Engineer: The target is an HTH deoR-type domain-containing protein: MGVLKIESDSLKHLTSLIEKLVSQKDERRIGRAEFAHLLNIEPETLDRKIRDGLITRPFKDGRKSYWFSSYVQTIVKDTTNSANIATE

The starting nanobody, numbered sequentially along its chain, is: QVQLVESGGSLVQPGGSLRLSCAASSRGAAHFTMGWFRQAPGKEREFVAAINGNGDRTNYADSAKGRFTLSRDNTKNTVYLQMNSLKPDDTAVYYCAASAIFRSGWRVETAYYWGQGTQVTVSS

Folding the sequences together gives this model.
Amino acid sequence: MGVLKIESDSLKHLTSLIEKLVSQKDERRIGRAEFAHLLNIEPETLDRKIRDGLITRPFKDGRKSYWFSSYVQTIVKDTTNSANIATE
Amino acid sequence: QVQLVESGGSLVQPGGSLRLSCAASSRGAAHFTMGWFRQAPGKEREFVAAINGNGDRTNYADSAKGRFTLSRDNTKNTVYLQMNSLKPDDTAVYYCAASAIFRSGWRVETAYYWGQGTQVTVSS
């Protein structure tokens, strides 16, 4: 019954690859208000940090500004960048 | 978080060319300033080149100007360093780096992420 064993192993492997691909492709777009909220600052403070070069300028989707979530998570979690944000 | 993987390091003859690649693990890499440092044995890691997130600004160390060209392809999350007219003094481990903050004269302490490095050797 090698055919049954092979198909079971193949399904487990395919499931693992699909989960990895979905994880790598899943980027959430984070808007201005949400980004400011995650940093525990006012949106106007976020705007100032963008002008000062402490936070990158957002991408645009029509009228809406956004950042990809992996960038936002880096800024929120980085102790050095958090200290720089706090020192203003 | 964000992983950076360099490739393309090789042994080349003086005057030769080589193209290094740095692939990033996520789309968020498009927001970072990315670039290259290098470290020869017994020397400090030194800045080579940087390119901003949308790719319209680059900065080169004096040792790289006129010979090296940095570009990025955000659809592939990849940064490329084209190195021409290679000299023995270019022999080093080349490291890819990413920073959220662009600063003139990039320094080691401003980078958030580093690759493992790729060896470039320029010898006869």
């Amino acid at each position: 019954m090698g055919v049954l064993k092979i198909e079971s192993d193949s399904l487990k492997h395919l499931t693992s690859l699909i989960e990895k691909l979905v994880s790598q492709k899943d980027e959430r777009r984070i808007g201005r208000a949400e980004f400011a909220h995650l940093l525990n600052i006012e949106p106007e403070t976020l705007d100032r940090k963008i002008r000062d070069g402490l936070i990158t300028r957002p991408f645009k989707d029509g009228r809406k500004s956004y950042w990809f979530s992996s960038y936002v998570q880096t800024i929120v979690k980085d102790t050095t960048n958090s200290a720089n944000i706090a020192t203003e | 978080q964000v992983q950076l993987v360099e490739s393309g390091g090789s042994l080349v003859q003086p005057g030769g060319s080589l193209r290094l690649s740095c692939a990033a693990s996520s789309r968020g890499a498009a927001h970072f300033t990315m670039g290259w440092f290098r470290q020869a044995p017994g020397k400090e890691r030194e800045f080579v080149a940087a390119i901003n997130g949308n790719g319209d600004r680059t900065n080169y160390a004096d040792s790289a100007k006129g010979r090296f060209t940095l570009s990025r392809d955000n659809t592939k999350n990849t940064v490329y360093l084209q190195m021409n007219s290679l000299k023995p003094d270019d022999t080093a481990v080349y490291y890819c780096a990413a920073s959220a903050i662009f600063r003139s004269g990039w320094r080691v302490e401003t980078a958030y992420y580093w690759g493992q490095g790729t060896q470039v050797t320029v010898s006869s």

Analyst: All structures and binding outcomes here are computed predictions, not measurements.

Engineer: The first mutant has R27N and G28M in CDR1. Both original backbones hydrogen-bond to target Glu27, and the arginine rests on target Phe68. Does predicted recognition improve?

Analyst: No, it worsens, with no reliable pose to show which swap is responsible. The starting design remains our template, the best so far.

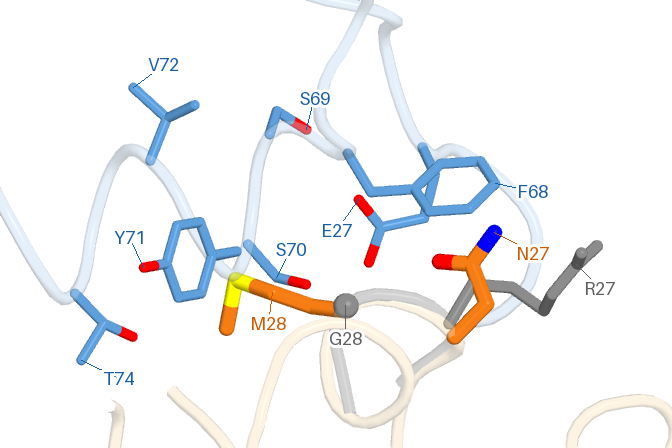
R27N and G28M are overlaid on the earlier pose near target Glu27 and Phe68, with old side chains gray, new ones orange and target residues blue. Here and below, any dashes link polar atoms that lie close in one sampled model; the description keeps to bonds found in a majority of the models.

Engineer: Binder His31 lies against target Thr56, Phe59, Trp67, Phe68 and Tyr71, hydrogen-bonding to Thr56 and the Phe68 backbone. Is H31Y a gain, a loss or neutral?

Analyst: A predicted loss, with the binder's placement uncertain. Tyrosine may be too long for this aromatic pocket.

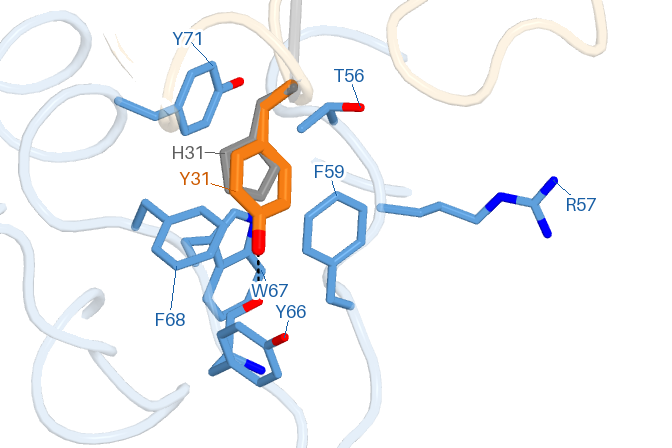
H31Y is shown among target Thr56, Phe59, Trp67 and Tyr71.

Engineer: Binder Gly28 bonds to target Glu27, while CDR3's Tyr112 leans on target Thr74 and Asp78. Do G28Q and Y112G weaken or strengthen association?

Analyst: They weaken it in the prediction, and no clear pose emerges. Added bulk at 28 or lost packing at 112 could be responsible.

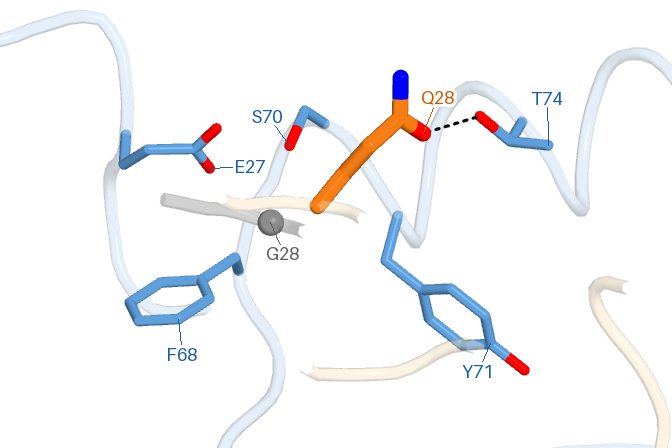
G28Q appears beside target Glu27, Phe68 and Ser70.

Engineer: Binder Ala30 touches target Phe59, and binder Ala100 grazes target Gly53, Leu54, Tyr71 and Ile75. Do A30I and A100W improve recognition?

Analyst: No, predicted recognition worsens, without a dependable pose. Either larger side chain might crowd the interface.

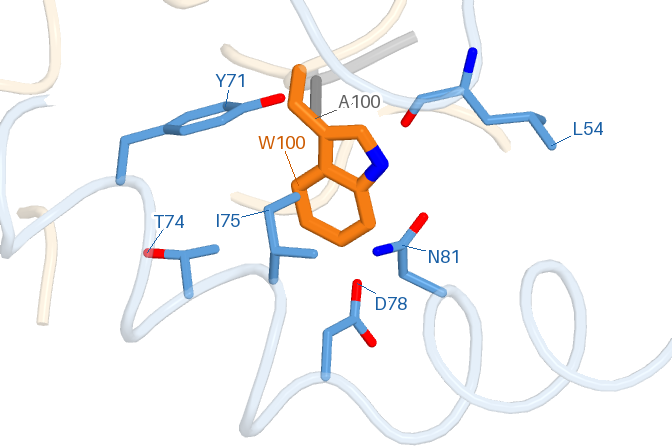
A100W is overlaid on the earlier pose near target Leu54, Tyr71 and Ile75.

Engineer: H31T replaces the histidine in the target's aromatic pocket. Gain, loss or neutral?

Analyst: A computed loss, with no settled pose. Threonine is probably too small to replace the ring's packing.

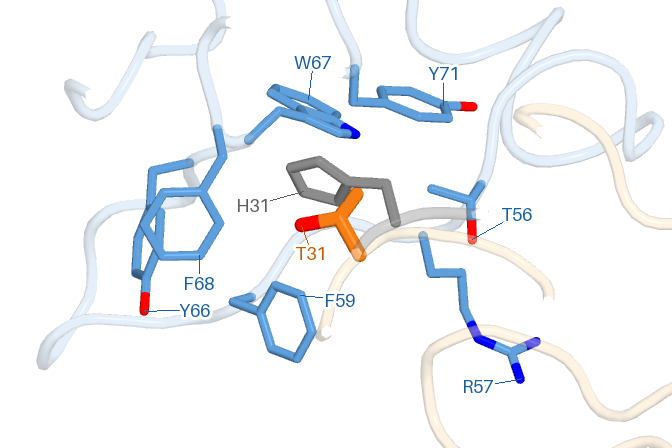
H31T is shown with target Phe59, Trp67, Phe68 and Tyr71.

Engineer: Y112D replaces the tyrosine against target Thr74 and Asp78. Does association weaken or strengthen?

Analyst: It is predicted to strengthen greatly, making this the template. Asp112 keeps the Thr74 contact, though it sits near the like charge of Asp78. Binder Ala100 gains a backbone hydrogen bond to target Tyr71 and packing against Thr74, and binder Ile101 meets Asp78. Removing the ring may let CDR3 settle closer, outweighing the repulsion.

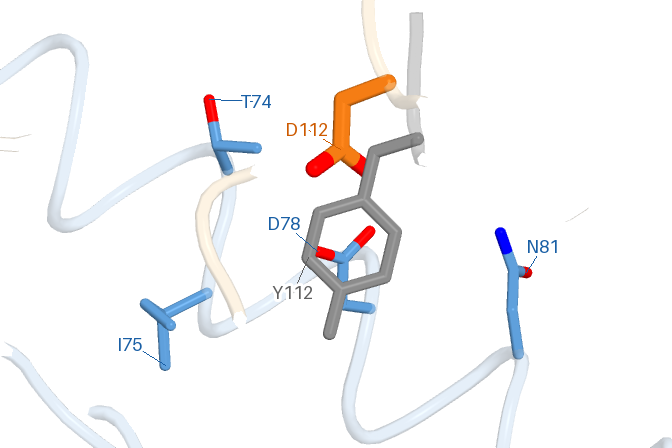
Y112D appears beside target Thr74 and Asp78.

Engineer: Binder Ser26 now hydrogen-bonds to target Glu27, and CDR2's Asn54 brushes target Arg57. Do S26Y and N54D improve recognition?

Analyst: No, modelled recognition worsens sharply. Tyr26 hydrogen-bonds to target Glu27 and Ser70, and Asp54 forms a salt bridge with Arg57. The pose shifts, bringing binder Ile101 onto target Ile75 while binder Tyr113 loses its packing against target Thr74. These contacts don't explain so large a drop.

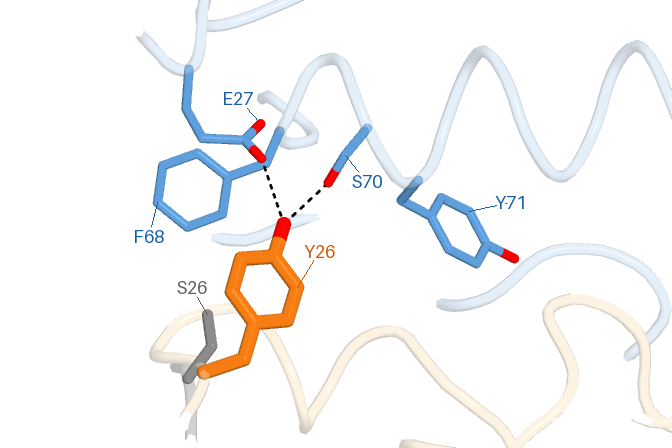
S26Y is shown near target Glu27 and Ser70, with the old binder overlaid on the new pose.

Engineer: Binder Gly28 now only skims target Glu27, Phe68 and Ser70. How would you label G28M alone?

Analyst: A large predicted loss, leaving no trustworthy pose. There is probably too little room for methionine.

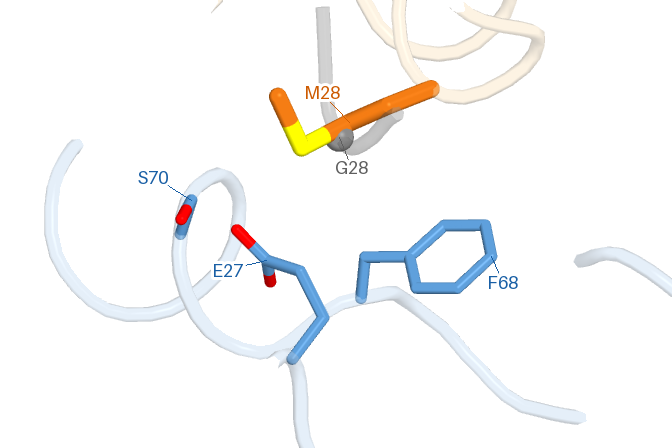
G28M appears with target Glu27, Phe68 and Ser70.

Engineer: Binder Arg27 rests on target Phe68, near the like charge of target Arg29, and binder Ala30 touches target Phe59. Do R27V and A30V weaken or strengthen association?

Analyst: They weaken predicted association. Both valines touch Phe68, Val30 keeps Phe59, and the like-charge pairing is gone, so the contacts offer no clear reason.

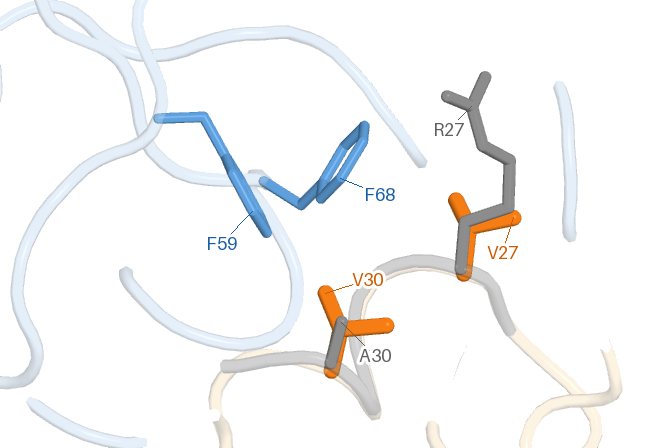
R27V and A30V are shown against target Phe59 and Phe68.

Engineer: Binder Phe32 lies against target Tyr71 and Thr74. Does F32Q improve recognition?

Analyst: No, it is predicted to be far worse, with placement unresolved. Flexible, polar glutamine probably cannot replace a flat ring on this helix.

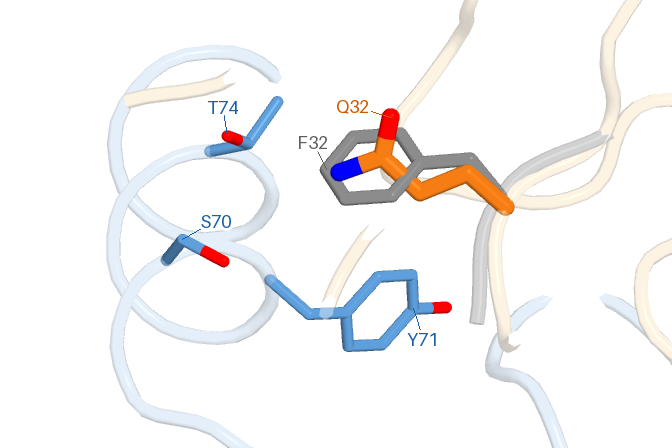
F32Q is overlaid on the earlier pose beside target Tyr71 and Thr74.

Engineer: R27F replaces the arginine resting on target Phe68. Gain, loss or neutral?

Analyst: A modelled loss. Phe27 still touches Phe68, but binder Ile101 loses its packing against target Asp78. The rigid ring may subtly alter how the binder sits.

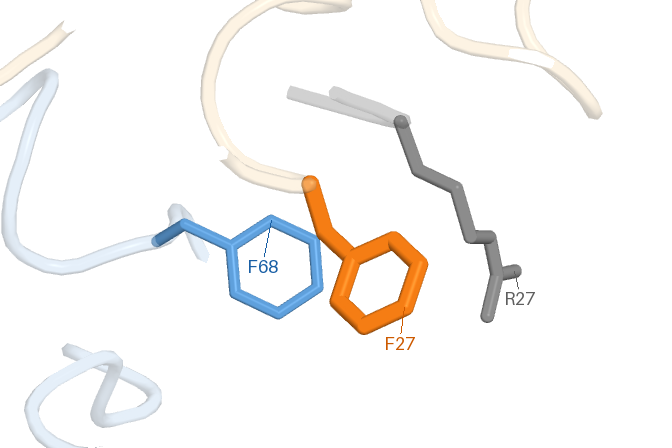
R27F appears next to target Phe68.

Engineer: G28Y replaces the glycine skimming target Glu27, Phe68 and Ser70. Does it weaken or strengthen association?

Analyst: It greatly weakens computed association and gives no reliable pose. As with methionine, crowding seems likely.

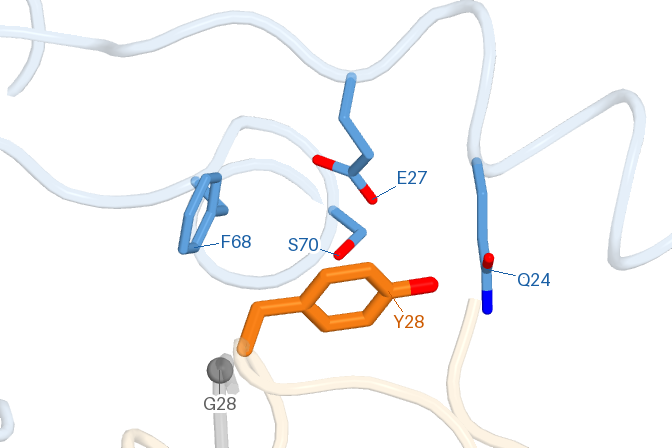
G28Y is shown among target Gln24, Glu27, Phe68 and Ser70.

Engineer: G28A changes that same glycine, and H31F replaces the pocket histidine that bonds to target Phe68's backbone. Does the pair improve recognition?

Analyst: Yes, predicted recognition improves, and both swaps enter the template. Ala28 meets Phe68. Phe31 gives up the histidine's bond but keeps its packing, adds target Pro58 and bonds through its backbone to target Thr56. Binder Asn54 also engages target Thr56 and Arg57. Phenylalanine may fill the pocket without having to fit tyrosine's hydroxyl, though neither swap can be credited alone.

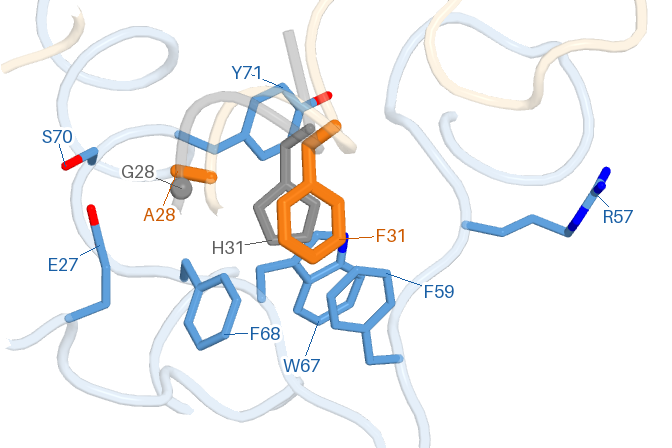
G28A and H31F appear with target Phe59, Trp67, Phe68 and Tyr71.

Engineer: Binder Ser26 now grazes target Glu27, and binder Ala28 touches target Phe68. How would you label S26H with A28Y?

Analyst: A large expected loss in binding, with no clear pose. That fits limited room at 28, although His26 may contribute.

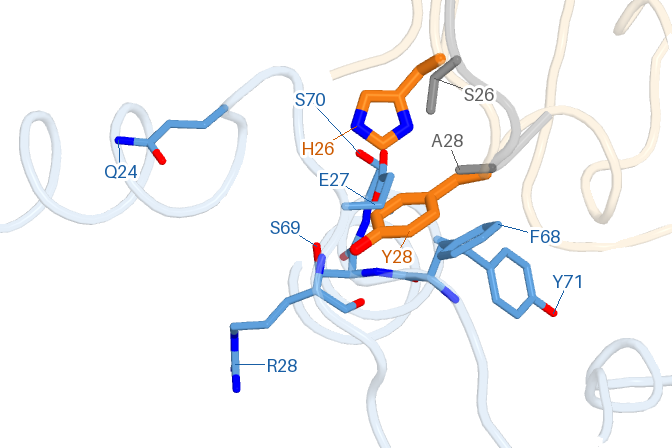
S26H and A28Y are overlaid on the earlier pose near target Glu27, Phe68 and Ser70.

Engineer: Binder Arg27 still rests on target Phe68, while CDR3's Phe102 has no consistent partner. Do R27I and F102Q weaken or strengthen association?

Analyst: They strengthen it in the prediction, and this becomes the template. Ile27 spans target Ser23, Gln24 and Phe68, while binder Ala28 loses its Phe68 packing. Gln102 lies against target Leu54, pairs with it backbone to backbone, and hydrogen-bonds to target Thr56. Broader packing, new polar bonds or both could account for the gain.

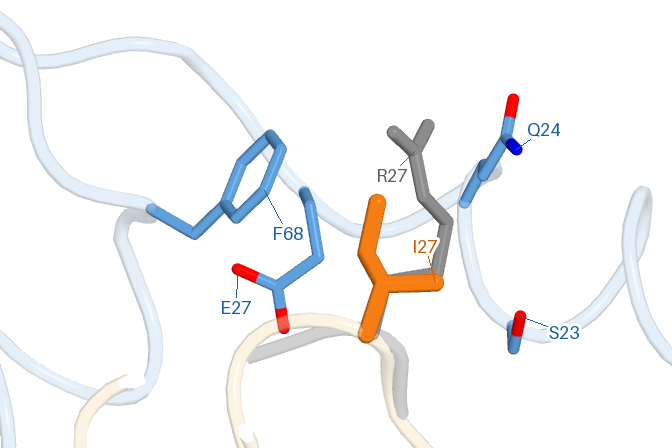
R27I is shown near target Ser23, Gln24 and Phe68, with the old binder overlaid on the new pose.

Engineer: Here binder Ser26 hydrogen-bonds to target Glu27, and binder Asn54 lightly touches target Thr56 and Arg57. Do S26V and N54G improve recognition?

Analyst: No, computed recognition falls steeply, and the pose is uncertain. Losing serine's hydroxyl may matter, as may a looser CDR2.

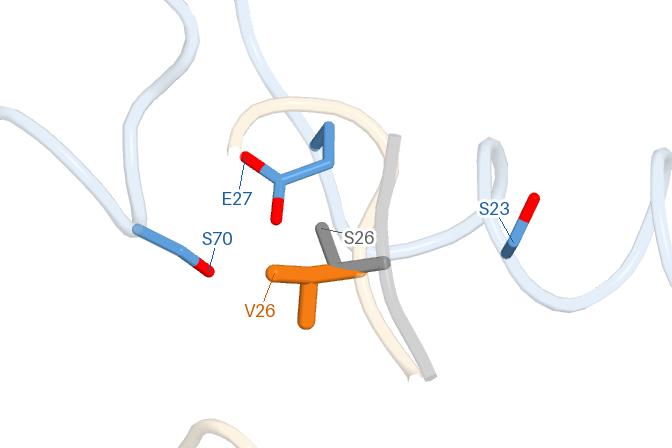
S26V is overlaid on the earlier pose beside target Ser23, Glu27 and Ser70.

Engineer: Binder Asp112 touches target Thr74 and sits close to target Asp78. Is D112K a gain, a loss or neutral?

Analyst: A large predicted loss. Lys112 forms a salt bridge with Asp78, but the pose shifts. Binder Ala28 reaches target Tyr71, and binder Asn54 reaches target Pro58 and Phe59. Meanwhile, binder Ser26 and Ala100 lose their hydrogen bonds to target Glu27 and Tyr71, and binder Phe31 leaves Pro58. The charge pair seems to come at the cost of a better overall fit.

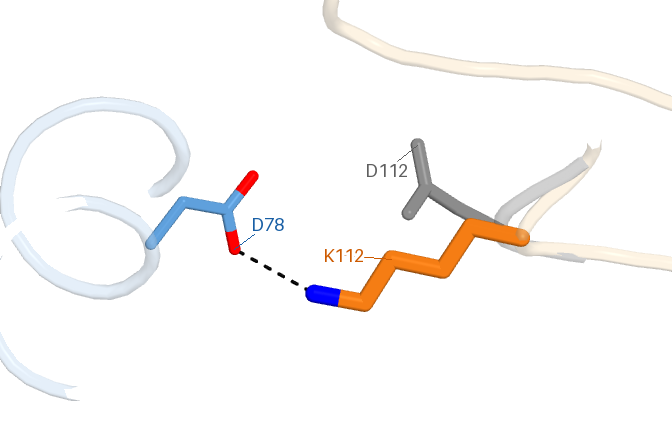
D112K appears beside target Asp78, with the old binder overlaid on the new pose.

Engineer: Which design ranks best overall?

Analyst: The template carrying R27I, G28A, H31F, F102Q and Y112D. Its interface is confidently modelled, and it is predicted to bind far better than the start: QVQLVESGGSLVQPGGSLRLSCAASSIAAAFFTMGWFRQAPGKEREFVAAINGNGDRTNYADSAKGRFTLSRDNTKNTVYLQMNSLKPDDTAVYYCAASAIQRSGWRVETADYWGQGTQVTVSS

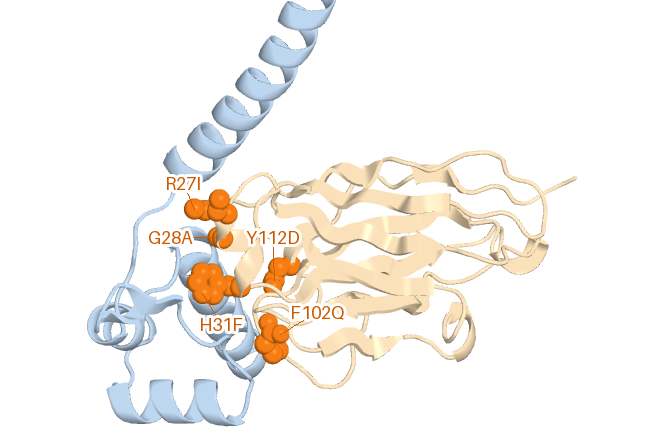
The whole final complex shows the target in pale blue, the binder in pale orange and side chains changed from the start as orange spheres.

Engineer: What does this target want from a binder?

Analyst: The predictions favor a CDR1 with Phe31 in the target's aromatic pocket and Phe32 against target Tyr71 and Thr74. Beside them go a small hydrogen-bonding Ser26, an aliphatic Ile27 and a small residue at 28. In CDR2, Asp56 pairs with target Arg57.

In CDR3, they favor small Ala100, hydrophobic Ile101, short Asp112 and aromatic Tyr113 along the target helix from Tyr71 to Asp78, with polar Gln102 at target Leu54 and Thr56. Of the retained swaps, only Y112D is supported on its own.

They disfavor bulk at binder position 28, tyrosine or threonine at 31, glutamine at 32 and lysine at 112. A new salt bridge is no assurance of better predicted binding when the pose shifts with it.